# Side-chain requirements for a nanobody against a DUF4406 protein

A single tryptophan stood out in the largely helical site on the target, a DUF4406 domain-containing protein from unclassified Caudoviricetes. The binder was a 120-residue nanobody. All structures and binding outcomes described here were computed predictions, with no measurements behind them.

Target sequence: MIIYLAGKITGNPEYRKQFAAAKAELEAEGHIVLNPAELPEGMSPAAYMRICFAMIDTADELRVIRGWERSSGATLEVPYCIYIGKPVRNVYGQRVGVGVE

Starting nanobody: QVQLQESGGGLVQPGGSLRLSCAASGSLSGLYVMGWYRQTPGNQRELVATISRDGFIDYADSLKGRFTISRENAENTVYLQMNSLKPEDTAIYYCKYLGLDAGYNINEYWGQGTQVTVSS

Co-folded model of the target and the binder:
Amino acid sequence: MIIYLAGKITGNPEYRKQFAAAKAELEAEGHIVLNPAELPEGMSPAAYMRICFAMIDTADELRVIRGWERSSGATLEVPYCIYIGKPVRNVYGQRVGVGVE
Amino acid sequence: QVQLQESGGGLVQPGGSLRLSCAASGSLSGLYVMGWYRQTPGNQRELVATISRDGFIDYADSLKGRFTISRENAENTVYLQMNSLKPEDTAIYYCKYLGLDAGYNINEYWGQGTQVTVSS
Repeated sequence: MIIYLAGKITGNPEYRKQFAAAKAELEAEGHIVLNPAELPEGMSPAAYMRICFAMIDTADELRVIRGWERSSGATLEVPYCIYIGKPVRNVYGQRVGVGVE
Repeated sequence: QVQLQESGGGLVQPGGSLRLSCAASGSLSGLYVMGWYRQTPGNQRELVATISRDGFIDYADSLKGRFTISRENAENTVYLQMNSLKPEDTAIYYCKYLGLDAGYNINEYWGQGTQVTVSS
């Protein structure tokens, strides 16, 4: 599968390690990983989000990294995936819950 | 431009209930999350609950079971039902809107804040 990683980057000094560890585990399972933590620094927030949503649209599934709930980007990416019917799971492959409307 | 209209605060006795509402109007994004944060003097705003346009809900862990966030069908209005209120719930409650516009800008708006006071 092609998997997009979602998680907190801004204000998270551990983000490079967290995203790299998640990527390595998923690649060992034979997945292709789209990793936003590898994007160049210095882009505007809007440019970053545009690229990230293109990655999400390309991916088969979104995987969330622990602490994603504190990221404004991931907070928007997760409900987007739920709305379009794209699976959202944690890095262990467990489904992230769907809220009640 | 997004405008938030809050209502529902006030003074209540311990054990009581209040329902906050927040209506969003203006140029709303196709993708947004609304919710509630609260603040006591000298502290940062802390998450209470959020709900996305499509109904995905997130609660602060400590408040699950006492507080319920919901939204109306076809309306851009969210509600926070606060039950079993305690003195430590005394705070200013702020409605927040977080949206992604067509240019991929994250747009954040806050309400004016609504005082909730839990006291005998």

Residues were numbered sequentially along each chain, not by an antibody scheme. Initially, the binder's CDR1 contacted the target through L31 and V33, CDR2 through S52, D54 and F56, and CDR3 through L98, L100, Y104 and I106. Each trial substituted binder residues in the parent, meaning the best design up to that point.

## Trial 1: L98R

L98R, placed in the starting design, seemed unfavorable to predicted binding and was not kept. In CDR3, L98 had rested against target S72, T75 and L76, whereas the variant could not be placed reliably. A long, charged side chain probably suited this uncharged patch poorly.

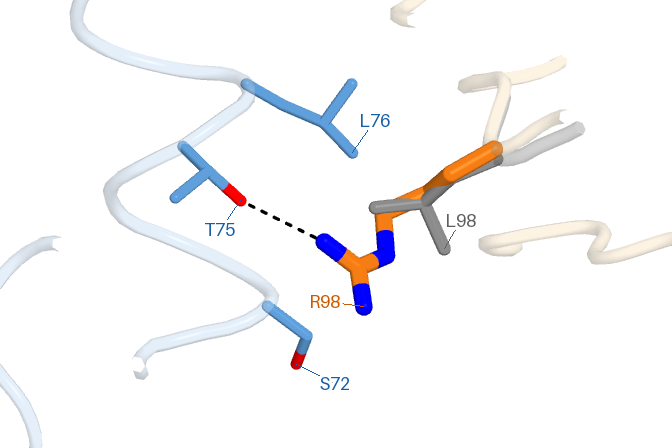
L98R beside target S72, T75 and L76, with the old side chain in gray, the new one in orange and target residues in blue. Dashes in these pictures mark polar contacts in a single prediction; the text counts only contacts that most of the models share.

## Trial 2: D54Y

Modeling suggested that, upon D54Y, the binder lost much of its affinity. The CDR2 aspartate had lain against target Y83. Tyrosine may have been too bulky there, although no dependable complex emerged to show this.

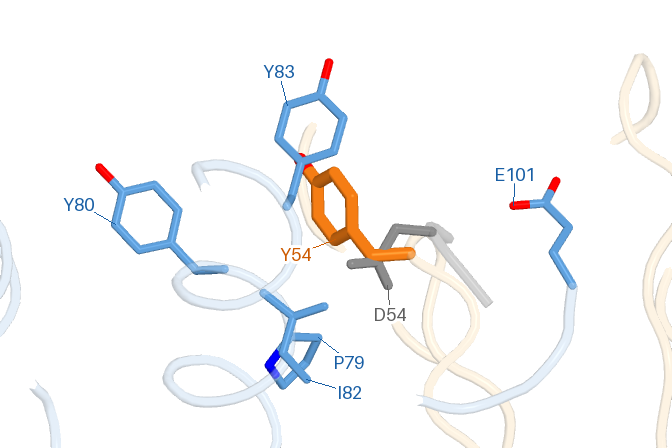
D54Y overlaid on the parent's pose, near target P79, I82 and Y83.

## Trial 3: L31V

The predicted change in binding for L31V was a decrease. In CDR1, L31 had reached a hydrophobic cluster of target F53, L76 and Y80. The variant's placement was uncertain, but the shorter valine plausibly could not span this cluster.

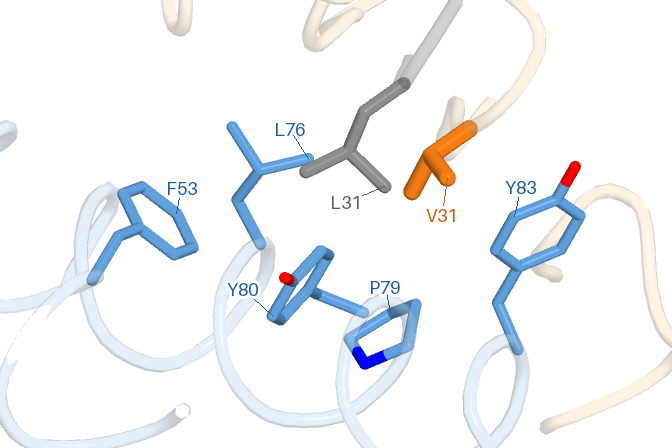
L31V with target F53, L76 and Y80.

## Trial 4: F56Y+L98I

When F56Y+L98I was made, predicted binding went up, and this variant became the parent. In CDR2, Y56 kept the phenylalanine's contacts with target V78, P79, I82 and G97 but lost W68. In CDR3, I98 retained only target L76, while binder E108 gained a hydrogen bond to target S72. That bond may have helped, but neither substitution could be credited separately.

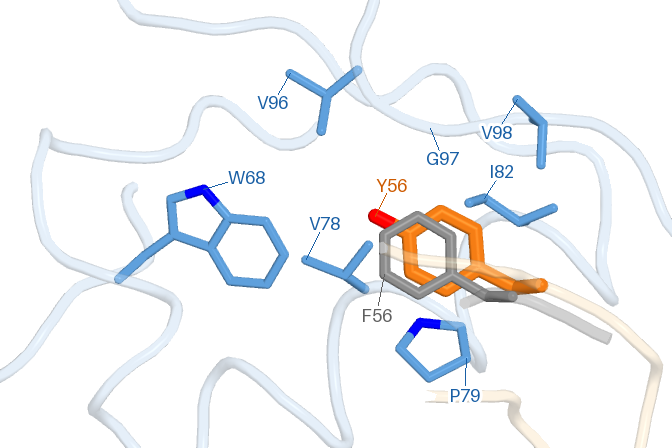
F56Y among target W68, V78, P79, I82 and G97.

## Trial 5: Y32M+Y56L

For Y32M+Y56L, the model indicated severely impaired binding and gave no reliable arrangement of the two chains. Y32 in CDR1 had only grazed target L76, whereas Y56 had covered target V78, P79, I82 and G97. Losing the ring at position 56 was therefore the likelier cause, though it was not isolated.

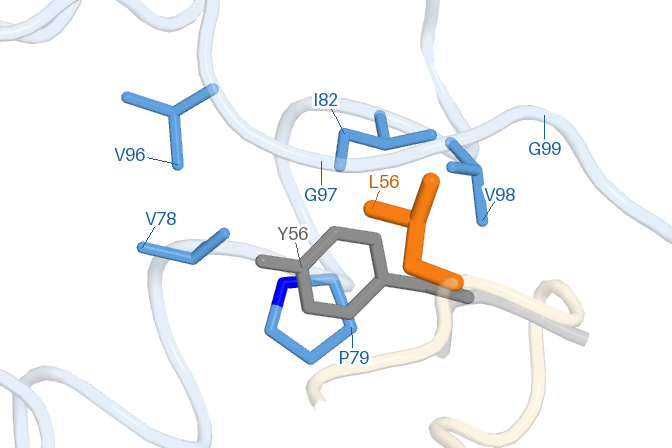
Y56L superimposed on the parent's pose, with target V78, P79, I82 and G97.

## Trial 6: G55Y+Y56H

Predicted affinity following G55Y+Y56H turned out far lower, with the binding geometry unresolved. Binder G55 had made only glancing contact with target V100. Replacing this glycine may have strained CDR2, and the smaller, more polar histidine may have matched target V78, P79 and I82 less well than tyrosine.

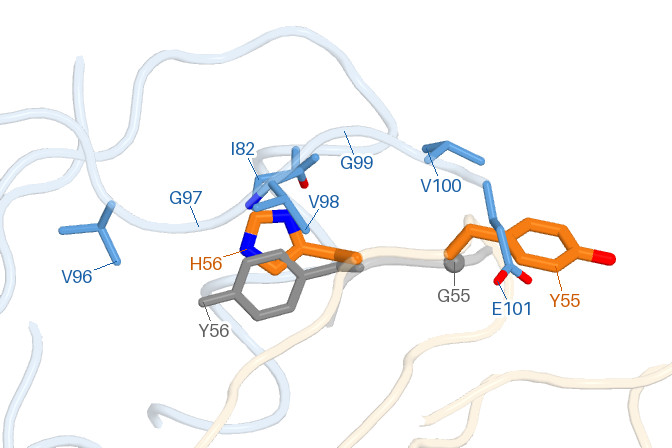
G55Y+Y56H overlaid on the parent's pose, beside target I82 and V96 through E101.

## Trial 7: G103I+Y104E

In the parent, G103I+Y104E appeared strongly unfavorable to modeled binding, and no trustworthy complex resulted. In CDR3, G103 had skimmed target A46 and R50, while Y104 had lain across A46, M49, R50 and F53. Glutamate could in principle pair with target R50, but it probably could not replace the ring's nonpolar surface. The isoleucine may also have contributed.

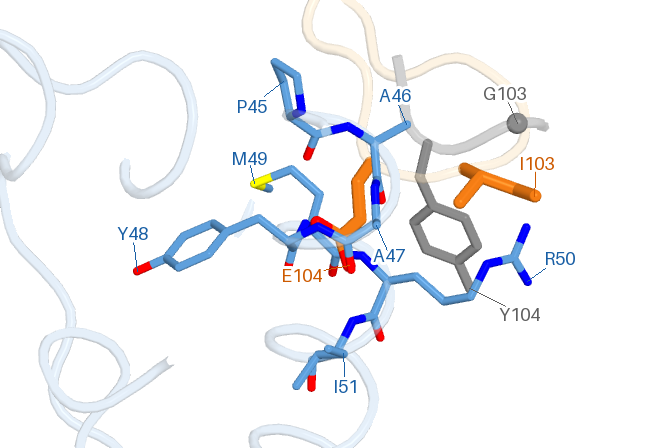
G103I+Y104E laid onto the parent's pose, near target A46, M49 and R50.

## Trial 8: D58W

Modeling suggested that D58W brought a large gain in affinity, and it was carried forward. The CDR2 aspartate had sat close to target E69, a like charge, whereas tryptophan packed against target W68, E69 and T75. Relief of repulsion and added buried surface probably both helped.

Elsewhere, binder L31 gained contact with target P79, framework L47 met target E69, and binder Y56 formed a hydrogen bond to the backbone of target V96. Binder D54 lost its contact with target Y83, which suggested that this contact was dispensable.

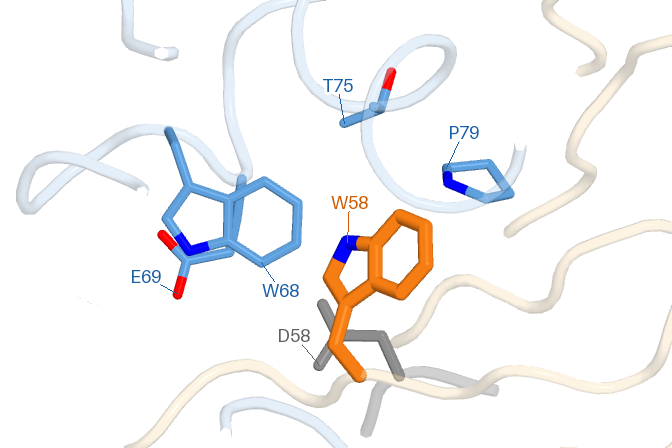
D58W with target W68, E69, T75 and P79.

## Trial 9: Y56W+I57W

The computed change in binding for Y56W+I57W was negligible, so the parent was retained. Binder W56 still covered target V78, I82, G97 and V98, but touched V96 without the hydrogen bond. Position 57 exchanged a backbone hydrogen bond with target V98 for packing against V98 and G99. The larger rings may have offset the lost bonds.

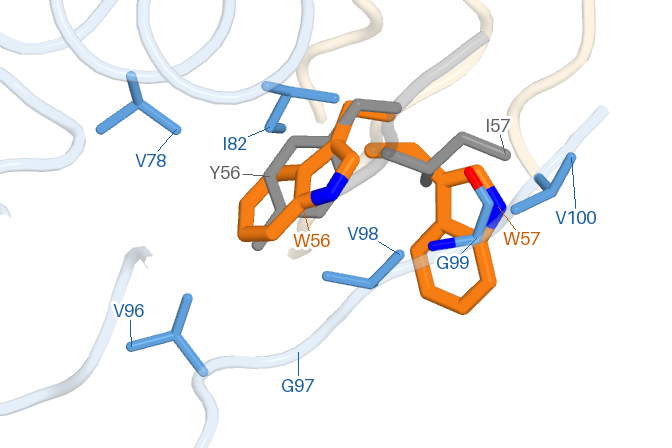
Y56W+I57W beside target V78, I82 and V96 through V100.

## Trial 10: S52A+I57R

With S52A+I57R in CDR2, expected binding rose, and the variant became the parent. Binder A52 contacted target P79, as serine had. R57 preserved the backbone-to-backbone hydrogen bond with target V98, added packing against that residue and bonded to the backbone of target G99. Closer engagement of this loop was a plausible reason, although alanine may also have suited the nonpolar proline better.

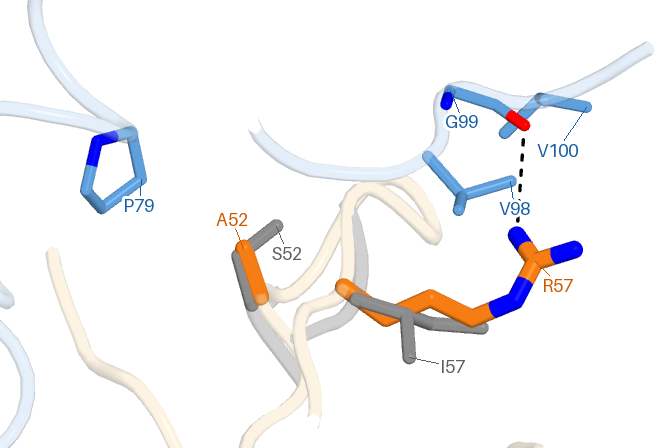
S52A+I57R with target P79, V98, G99 and V100.

## Trial 11: Y56V+I98L

For Y56V+I98L, the model returned greatly impaired binding. Binder V56 reached only target I82 and V98, giving up V78, G97, G99 and the hydrogen bond to V96. Binder R57 shifted from target V98 to a backbone pairing with G99 and a salt bridge with E101, evidently without compensating. Binder position 98 contacted target S72 and L76 both before and after, which pointed to the valine as the main liability.

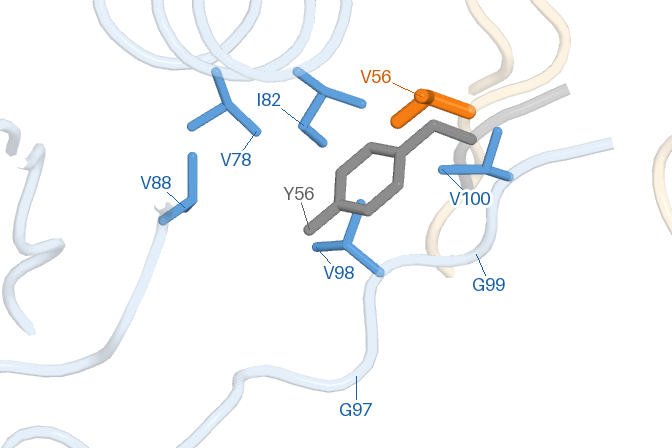
Y56V with target V78, I82, G97 and V98.

## Trial 12: A52Y+K96L

Computed affinity after A52Y+K96L proved much lower. Binder Y52 still touched target P79, but Y56 lost target V78, and R57 lost its packing and backbone bond with target V98. The bulky tyrosine may have pushed CDR2 out of position. At the base of CDR3, K96 had brushed target S72 and L96 made no consistent contact, so an indirect effect there also remained possible.

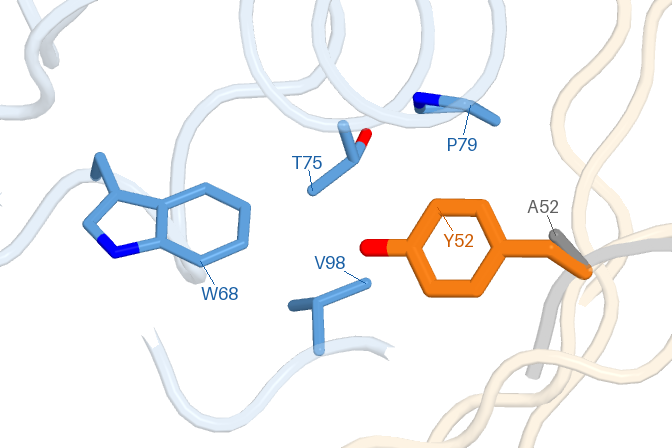
A52Y among target W68, T75, P79 and V98.

## Trial 13: L100F+Y104E

L100F+Y104E seemed highly unfavorable to predicted binding, leaving the binder's placement uncertain. In CDR3, L100 had nestled among target M49, F53 and L76, sharing the first two with Y104. Phenylalanine may have crowded this patch. Both variants containing Y104E fared badly, which cast suspicion on the glutamate without isolating it.

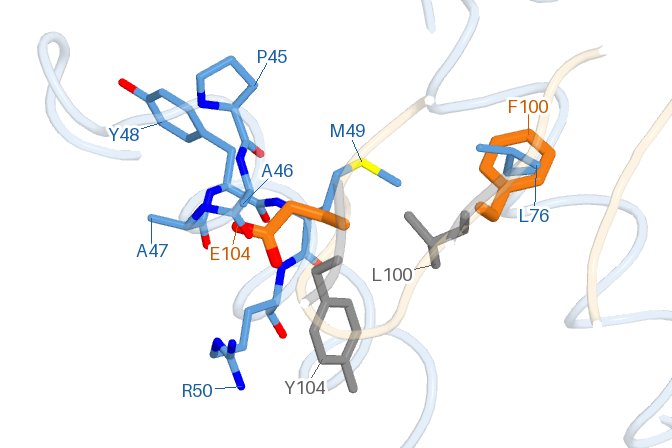
L100F+Y104E superimposed on the parent's pose, with target A46, M49, R50 and L76.

## Trial 14: G103F

Modeling suggested that, upon G103F, the binder roughly retained its affinity, and the parent stood. Like glycine, phenylalanine made only marginal contact with target A46 and R50, although binder W58 gained contact with target P79. This CDR3 side chain probably lay outside the interface.

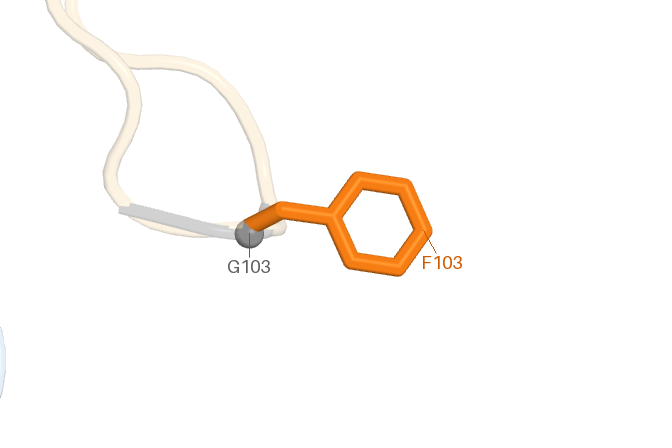
G103F, with no target residue near enough to be drawn.

## Trial 15: Y56G

The predicted effect of Y56G on binding was a large decrease. The tyrosine's packing and hydrogen bond gave way to faint contacts with target I82, V98 and G99, and binder R57 also let go of target V98. This single substitution isolated the importance of the side chain at position 56, which apparently also steadied its neighbor against the target loop.

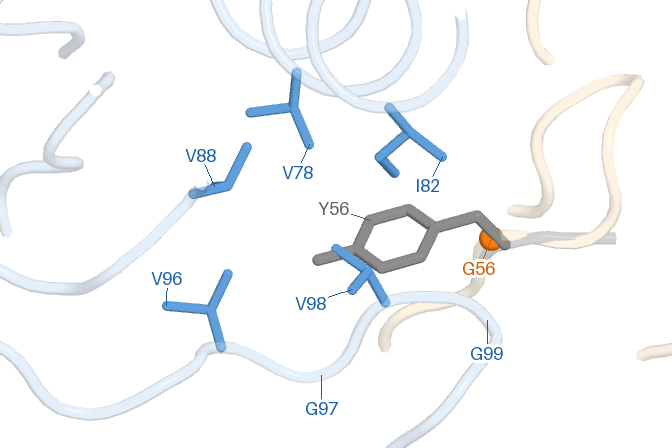
Y56G beside target V78, I82 and V96 through G99.

## Trial 16: R57V+Y104M

When R57V+Y104M was introduced, modeled binding went down, and neither substitution was kept. Binder V57 maintained both interactions with target V98 but lost the hydrogen bond to G99. M104 touched the same target residues as tyrosine had (A46, M49, R50 and F53), and binder W58 gained target P79. The missing bond, the missing ring or both could have caused the decline.

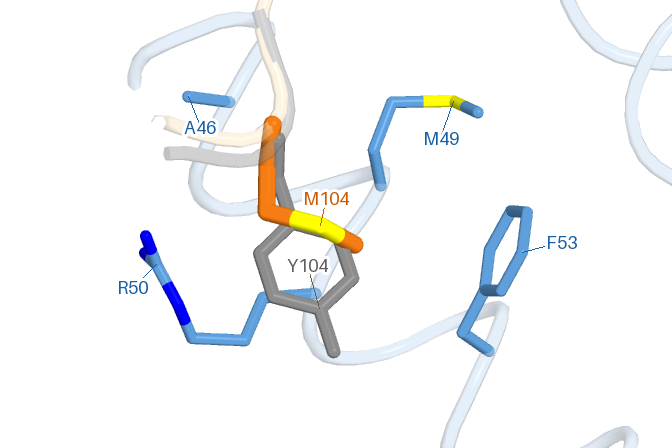
Y104M with target A46, M49, R50 and F53.

## Final design and target preferences

The best design came from trial 10 and carried S52A+F56Y+I57R+D58W+L98I. It was predicted to bind far better than the starting nanobody, through a confidently modeled interface.

Final nanobody: QVQLQESGGGLVQPGGSLRLSCAASGSLSGLYVMGWYRQTPGNQRELVATIARDGYRWYADSLKGRFTISRENAENTVYLQMNSLKPEDTAIYYCKYIGLDAGYNINEYWGQGTQVTVSS

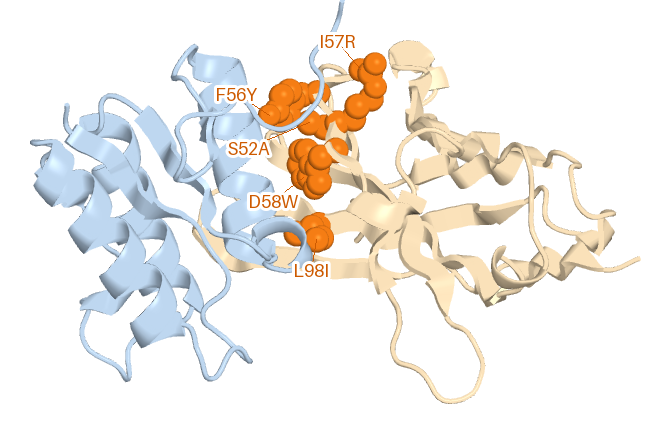
The whole final complex, with the target in pale blue, the binder in pale orange and side chains that differ from the start as orange spheres.

The predictions favored hydrophobic coverage of the target's helices together with hydrogen bonds to the backbone of its V96 to G99 loop. In CDR2, they favored a large aromatic residue at 56 against target V78 and I82, and tryptophan at 58 against target W68, E69 and T75. A small residue at 52 and arginine at 57 were favored as a pair.

On the neighboring surface, the best model kept binder L31 and L100 against target F53 and L76, an aliphatic residue at binder 98 beside target S72 and L76, and binder Y104 over target M49, R50 and F53. Binder position 103 tolerated phenylalanine without benefit.

The predictions disfavored an acidic side chain near target E69 and, in the binder, arginine at 98, valine at 31, tyrosine at 54 and removal of the large ring at 56. Bulk at 52 and glutamate at 104 also appeared best avoided, although that evidence came only from paired substitutions.